Target, cellular retinoic acid-binding protein 1 from Acanthomorphata: MTYNGTWKIDRNDNYEKFMEKMGINMVKRKLASHDNLKIIIEQTGDKFHVKESSNFRSIEIDFTLGVTFDYSLADGTELTGAWTMEGDVLKGVFNRKDNGKTLTTTRTIQGDELIQSYNYEGVDAKRIFKRG

Starting binder, an 82-residue minibinder: NKKEDKKAIKVNRKLVKKMYKTFLAYVRALSKDEKKFEEADAYVEKVIQFMLKKGKTLKDRERMATILLDAADEAIEKVANE

Predicted structure:
Amino acid sequence: MTYNGTWKIDRNDNYEKFMEKMGINMVKRKLASHDNLKIIIEQTGDKFHVKESSNFRSIEIDFTLGVTFDYSLADGTELTGAWTMEGDVLKGVFNRKDNGKTLTTTRTIQGDELIQSYNYEGVDAKRIFKRG
Amino acid sequence: NKKEDKKAIKVNRKLVKKMYKTFLAYVRALSKDEKKFEEADAYVEKVIQFMLKKGKTLKDRERMATILLDAADEAIEKVANE
Repeated sequence: MTYNGTWKIDRNDNYEKFMEKMGINMVKRKLASHDNLKIIIEQTGDKFHVKESSNFRSIEIDFTLGVTFDYSLADGTELTGAWTMEGDVLKGVFNRKDNGKTLTTTRTIQGDELIQSYNYEGVDAKRIFKRG
Repeated sequence: NKKEDKKAIKVNRKLVKKMYKTFLAYVRALSKDEKKFEEADAYVEKVIQFMLKKGKTLKDRERMATILLDAADEAIEKVANE
């Protein structure tokens, strides 16, 4: 199973409610809903290089499985945490720097789809990407 | 097309001021006036569509998004301090 390649956003499930629970204001949420997000993943062993490109920003992230790093969400929320691999599932556990609360996320591959799931304070959401 | 770029810049400043006023109405109307909320929401949607149509490069869209979000944050802060 490889996460390597280009992944283009296809659809969201409950993402608006997730963002609202995260405290993201309605203007930021409306902007995010037009982001047309693309993720390019390059995994080599435990190391990942990920490029995230949208209509409104482009960033590159390097992380190693199990190693804590800092990450800024598109809305400016600062996170610290790590990704781990459990079987074929990428699992992310992050804490918000502003209040210490936990955002959990997963990435899985099902056929030509990458499914990114989120949980924050009991609200579940998904962003589903297709291999591009 | 320097002439069109200069005209777009002037329109952007007027747009930012109008966006701020709309965001103030948004924040003040939240949960209290559904009609005013829906009117402001529809305007914000129009602004975003305009940005996507006029923002031909990522750099332009990043700048426009920053301006939009700064105006929204300013409006939220103003209402919070009232």

The site comprised a helical stretch of the target (Met26, Val27, Lys28, Lys30, Leu31 and His34), the preceding Asn25, and a loop containing Asn55, Phe56 and Arg57. It thus mixed exposed nonpolar side chains with polar and basic ones, and the binder met it with three helices. All structures and changes in binding described here were computed, not measured. Each design was made from the best sequence so far, termed the parent sequence.

The first design was E45D/L69N/I76T. Binder Glu45, in helix 2, had formed a salt bridge with target Lys30 and a hydrogen bond to His34. In helix 3, Leu69 had covered target Val27, Lys28 and Leu31, and Ile76 had rested on target Asn25. Adding these mutations was predicted to weaken binding. Asp45 kept the salt bridge but lost the hydrogen bond, Asn69 touched only target Lys28, and Thr76 scarcely reached target Asn25. The shorter or more polar side chains probably covered the site less well, although their effects could not be separated.

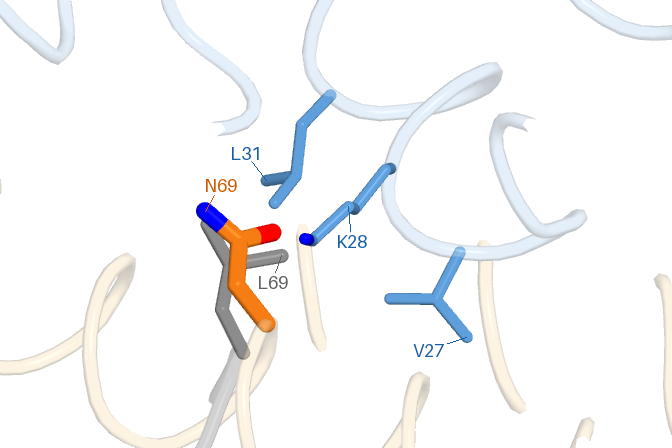
L69N, with the old side chain in gray, the new one in orange, and target Val27, Lys28 and Leu31 in blue. Throughout, dashed lines are the polar contacts of just the one model drawn; a bond that most other predictions lack is treated as absent in the text.

D41E lengthened an acidic side chain in binder helix 2 that had formed a salt bridge with target Lys30. The computed consequence for complex formation was a large loss, and the binder could not be placed reliably. Because the charge was conserved, the result suggested that the reach and geometry of aspartate mattered.

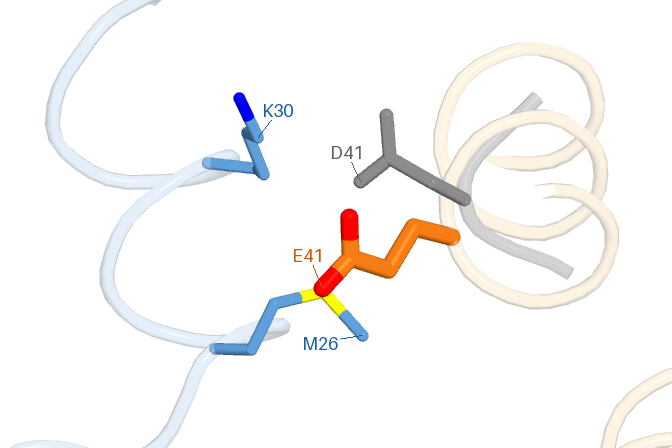
D41E with target Met26 and Lys30.

A72M replaced a small helix 3 residue that had lain against target Val27. This variant was predicted to bind the target far worse, and no dependable model of the complex emerged. Alanine lets a helix approach its partner closely, and there may have been no room for methionine.

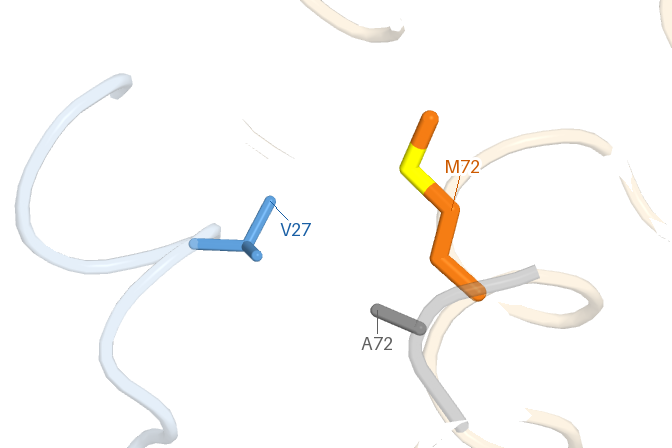
A72M beside target Val27.

Y26S/V44L/L52R altered binder helices 1 and 2. Tyr26 had contacted target Met26 and Val27, Val44 had touched target Lys30, and Leu52 had sat among target His34, Asn55 and Phe56. With these mutations, predicted binding suffered severely, and the arrangement of the chains became uncertain. Removal of the aromatic ring, crowding at position 44 or a charge beside target Phe56 could each have contributed.

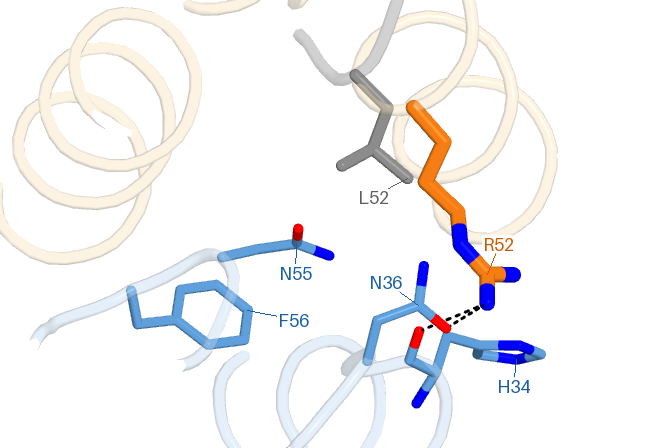
L52R with target His34, Asn36, Asn55 and Phe56.

L58I/A65R/I76R fell entirely within binder helix 3, where Leu58 had touched target Phe56 and Arg57, Ala65 target Phe56, and Ile76 target Asn25. Compared with the parent sequence, this design gave about equivalent predicted binding and was not carried forward. Ile58 additionally reached target Asn55, and Arg76 stayed on target Asn25. Arg65 lay along target Leu31 and Phe56 and hydrogen-bonded to the backbone of target Ala74. These gains may have been offset elsewhere, since binder Tyr26 left target Val27 and binder Glu62 left target Arg57.

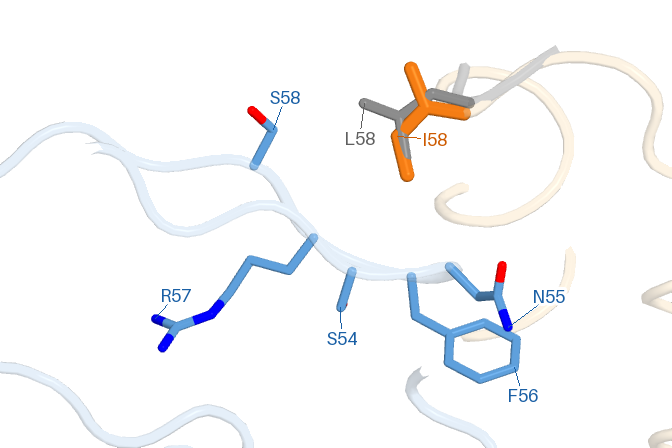
L58I with target Ser54, Asn55, Phe56, Arg57 and Ser58.

D41K reversed the charge of binder Asp41, a salt-bridge partner of target Lys30. Introducing it was expected to make binding much weaker, and the modelled complex was too uncertain to interpret. The likely cause was the exchange of an attractive ion pair for neighboring positive charges, perhaps compounded by the longer side chain.

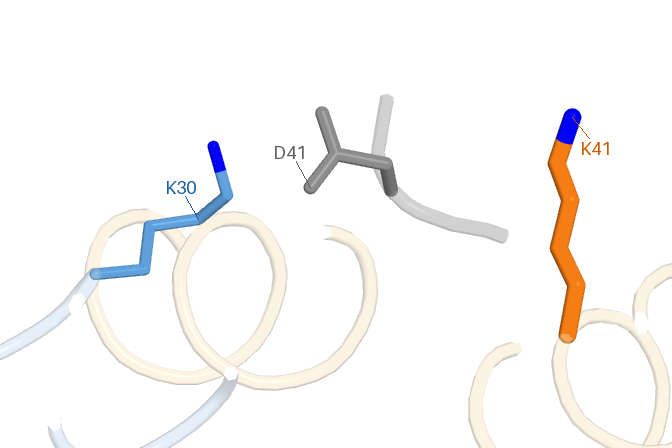
D41K superimposed on the parent pose, with target Lys30.

E45N substituted a shorter, neutral amide for the binder glutamate that had paired with target Lys30 and hydrogen-bonded to His34. The predicted effect on complex formation was a gain, and this design became the parent sequence. Asn45 both hydrogen-bonded to and nestled against these target residues, a fit that may have outweighed the lost salt bridge. Elsewhere, binder Phe23 gained contact with target Leu31, and binder Tyr26 with target Lys30. Binder Gln49 traded its hydrogen bond to target His34 for packing, while binder Leu58 drew away from target Phe56 and Arg57.

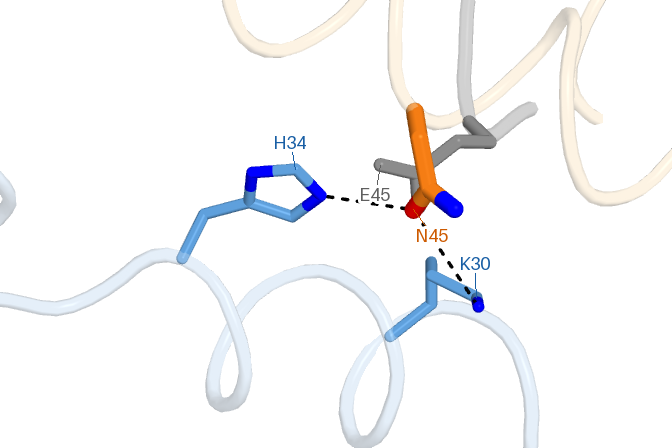
E45N with target Lys30 and His34.

I48N/Q49T/I76N changed binder helices 2 and 3. Ile48 had fitted against target Lys30, Leu31 and His34, Gln49 against target His34, and Ile76 against target Asn25 and Val27. The variant was computed to bind far worse, with no well-defined bound position. Replacing the isoleucines with polar amides plausibly removed useful hydrophobic surface, but no single mutation could be held responsible.

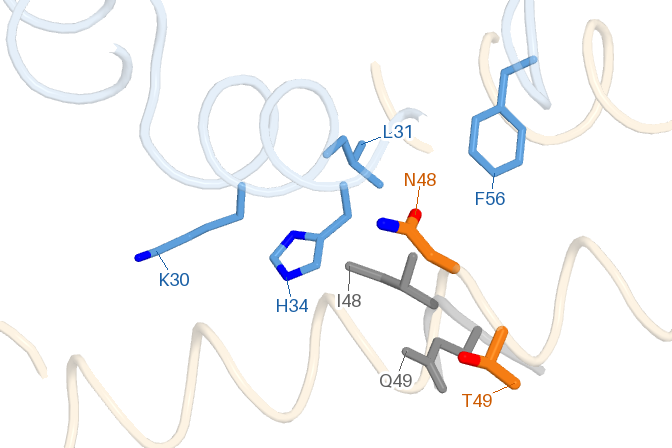
I48N and Q49T with target Lys30, Leu31, His34 and Phe56.

I48Y placed an aromatic ring where binder Ile48 had met target Lys30, Leu31 and His34. Here predicted binding deteriorated sharply, and no new contacts could be assigned with confidence. Together with the preceding design, this suggested that the position suited a compact nonpolar side chain.

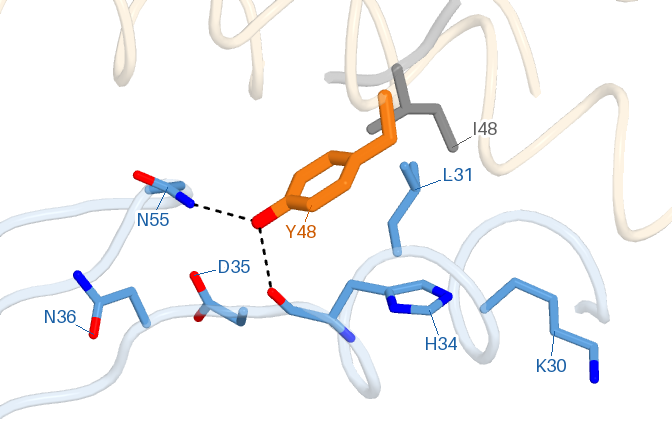
I48Y with target Lys30, Leu31, His34, Asp35, Asn36 and Asn55.

F23Q/R61N/E62L involved binder helices 1 and 3. Phe23 had covered target Val27 and Leu31, Arg61 had only grazed target Asn55, and Glu62 had hydrogen-bonded to the backbone of target Ser58. Relative to the parent sequence, the mutations produced much looser predicted binding and no trustworthy structure of the complex. Loss of the aromatic packing or of the backbone hydrogen bond was a reasonable explanation, though neither was isolated here.

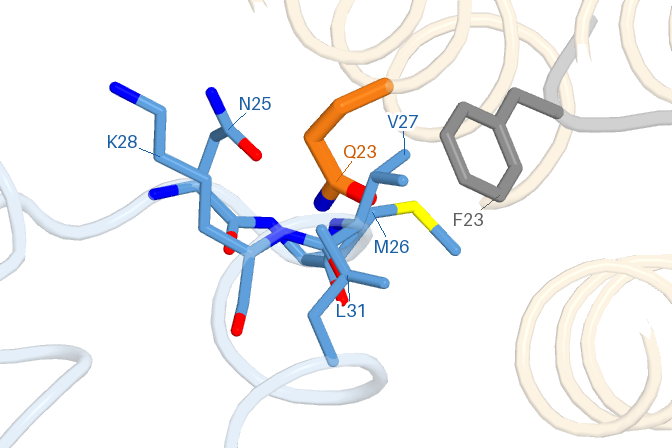
F23Q superimposed on the parent pose, with target Asn25, Met26, Val27, Lys28 and Leu31.

L30I exchanged binder Leu30, which had touched target Met26 from helix 1, for its isomer. The mutation was predicted to weaken binding greatly and left the binder's placement unresolved. Isoleucine branches closer to the backbone and may have fitted the helix poorly, but the contacts did not explain so large an effect.

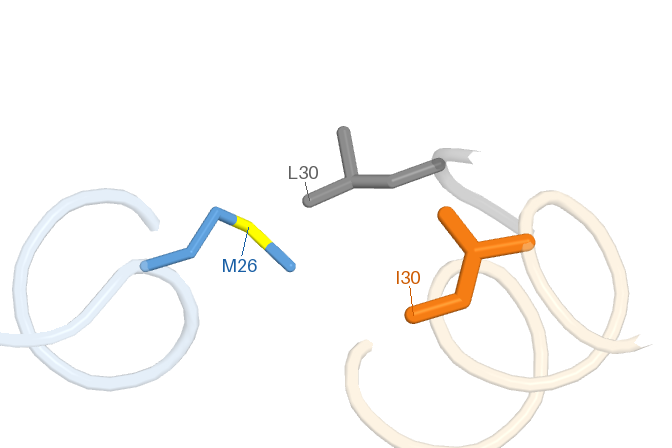
L30I beside target Met26.

N45I put a nonpolar side chain in place of the binder amide that had hydrogen-bonded to target Lys30 and His34. The modelled consequence was a large loss of binding. Ile45 touched only target His34 and made no hydrogen bonds. Binder Phe23 lost target Leu31, and binder Tyr26 lost target Val27 and Lys30. New packing by binder Asp41, Val44 and Ile48 evidently did not compensate. Position 45 therefore appeared to need a polar group able to engage both target Lys30 and His34.

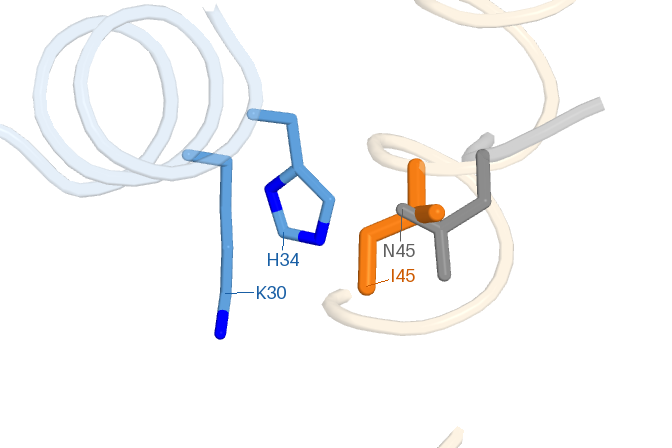
N45I with target Lys30 and His34.

L68W enlarged a helix 3 residue that had leaned on target Leu31. This variant was predicted to bind the target far worse, and no reliable complex was obtained. The bulky indole was apparently not accommodated in this particular sequence, for reasons the contacts did not reveal.

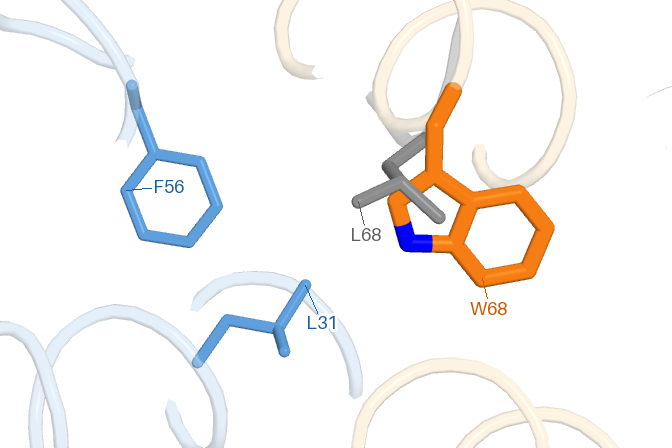
L68W with target Leu31 and Phe56.

Y26W altered the helix 1 aromatic residue that had spanned target Met26, Val27 and Lys30. For this mutation, computed binding suffered heavily and the bound orientation was uncertain. Since serine had also appeared here in a much poorer design, albeit with other mutations, the size and shape of tyrosine may have been well matched to this surface.

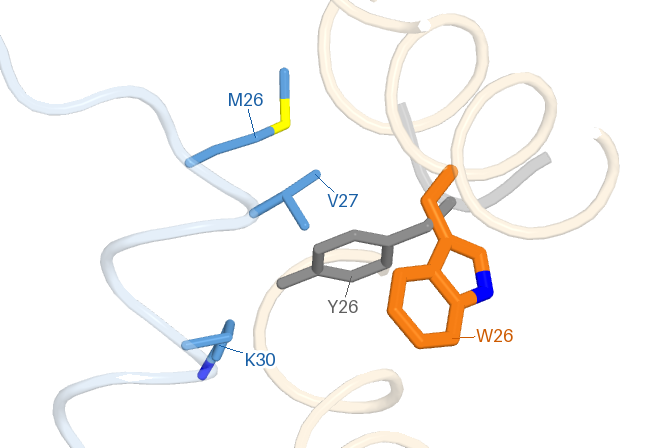
Y26W with target Met26, Val27 and Lys30.

L52W replaced the helix 2 leucine lying between target His34 and the loop residues Asn55 and Phe56. Against the parent sequence, it gave far looser predicted binding, without a credible docked structure. The space between the target's helix and loop may have been too confined for tryptophan, as perhaps for the arginine tried earlier.

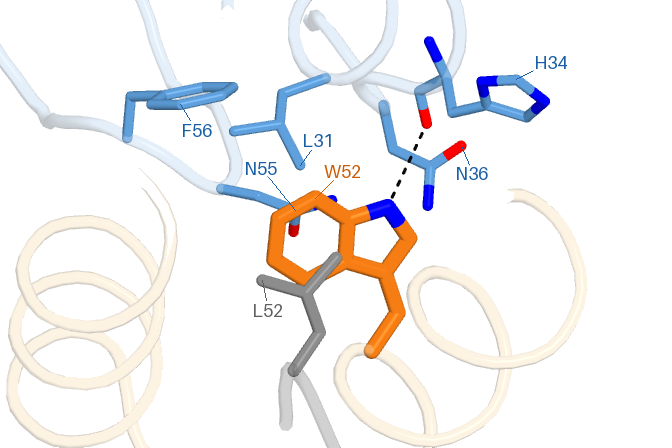
L52W with target Leu31, His34, Asn36, Asn55 and Phe56.

E62V removed the helix 3 carboxylate that had accepted a hydrogen bond from the backbone of target Ser58. Adding it to the binder was expected to make binding much weaker, and the interface could not be modelled with confidence. Valine, like the leucine tried here before, has no side-chain acceptor, so the lost polar contact was a likely cause.

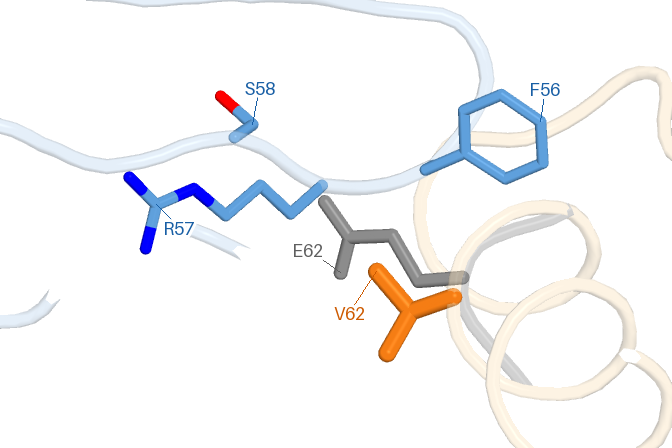
E62V superimposed on the parent pose, with target Phe56, Arg57 and Ser58.

Y43D/N45E/L68W combined mutations in binder helices 2 and 3. Tyr43 had made no persistent contact with the target, Asn45 had hydrogen-bonded to target Lys30 and His34, and Leu68 had touched target Leu31. The predicted result for complex formation was a large gain, and this design became the parent sequence. Trp68 lay across target Val27, Lys30 and Leu31 and donated a hydrogen bond to the backbone of target Val27. Glu45 recovered the salt bridge with target Lys30 and hydrogen-bonded to His34, while Asp43 likewise had no lasting target contact. Binder Met51 now reached target Leu31 and Phe56, and binder Leu58 returned to target Phe56. Conversely, binder Phe23 and Ile48 lost target Leu31, and binder Tyr26 lost target Lys30.

The indole's combination of broad packing and a hydrogen bond seemed well suited to this patch. However, L68W alone had been strongly unfavorable, and asparagine had previously outperformed glutamate at position 45. The gain therefore appeared to depend on the combination, possibly because Asp43, Glu45 or both shifted the helices enough to admit the ring.

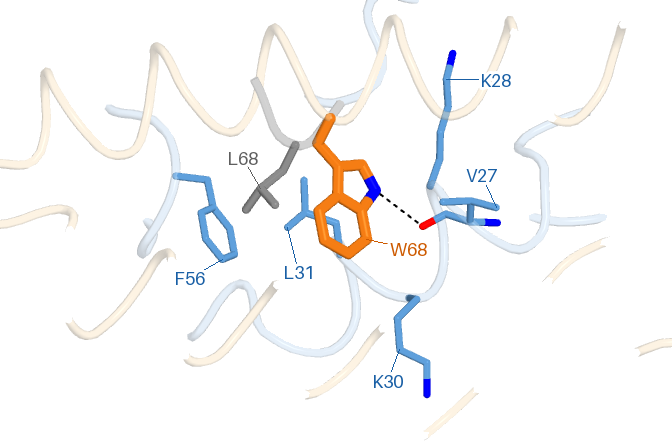
L68W with target Val27, Lys28, Lys30, Leu31 and Phe56.

L58E introduced a charge where binder Leu58 had rested on target Phe56, Arg57 and Ser58. The variant was predicted to bind about as well as the parent sequence, which was retained. Glu58 merely brushed target Ser53 and Ser58. Packing at this position probably contributed little, consistent with the neutral outcome of the design containing L58I.

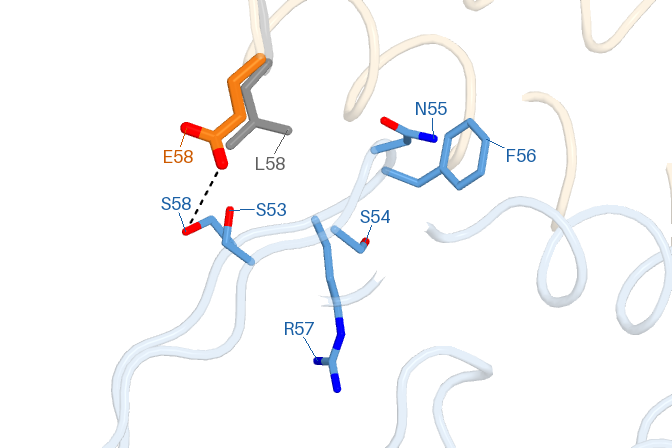
L58E with target Ser53, Ser54, Asn55, Phe56, Arg57 and Ser58.

V44F enlarged the helix 2 valine that had abutted target Lys30. In this case, predicted binding fell steeply. Phe44 reached target Met26 and Val27 as well as Lys30, and binder Leu69 gained target Leu31. However, binder Tyr26, Leu30 and Met51 lost their contacts with target Val27, Met26 and Leu31, respectively. The ring probably made its new contacts by displacing better-fitting neighbors.

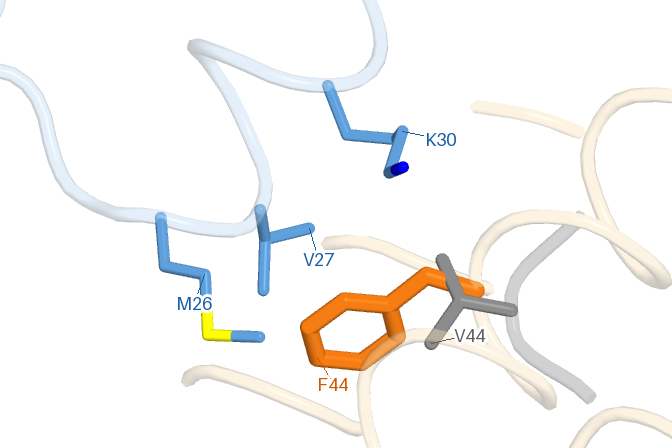
V44F with target Met26, Val27 and Lys30.

The best design overall was the one produced by Y43D/N45E/L68W. Because position 45 had reverted to glutamate, it differed from the starting binder only by Y43D/L68W. It was predicted to bind far better than the starting binder, and its interface was modelled with confidence.

Final binder sequence: NKKEDKKAIKVNRKLVKKMYKTFLAYVRALSKDEKKFEEADADVEKVIQFMLKKGKTLKDRERMATIWLDAADEAIEKVANE

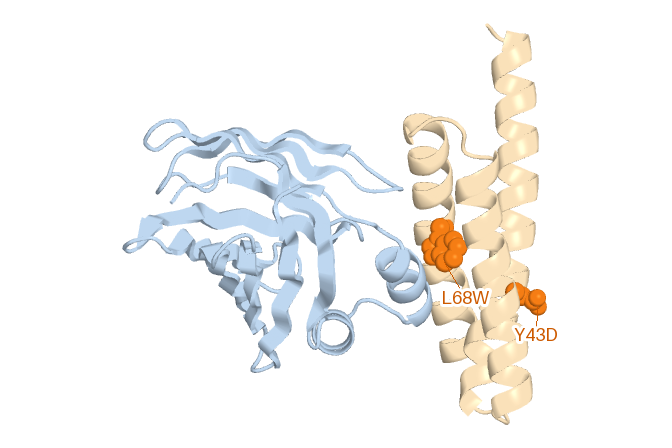
The final complex, with the target in pale blue, the binder in pale orange, and the side chains that differ from the start as orange spheres.

Taken together, the predictions favored a binder that covered target Met26, Val27, Leu31 and Phe56, along with the side chain of Lys30, with closely fitted hydrophobic residues. On the binder, this meant tyrosine at 26, leucine at 30 and 52, valine at 44, isoleucine at 48 and alanine at 72, supported by Phe23 and Met51. Tryptophan at 68 added packing and a backbone hydrogen bond, but was favored only in the company of Asp43 and Glu45. Around this core, the preferred polar groups were aspartate at 41 for target Lys30, glutamate or asparagine at 45 for target Lys30 and His34, and glutamate at 62 for the backbone of target Ser58.

Binder position 58 was permissive, and arginines at 65 and 76 were tolerated in one combined design. The predictions disfavored added bulk at 26, 44, 48, 52 and 72, nonpolar residues at 45 and 62, and a positive charge at 41. Even the conservative D41E and L30I were strongly disfavored, suggesting that side-chain shape mattered at this site alongside charge and hydrophobicity.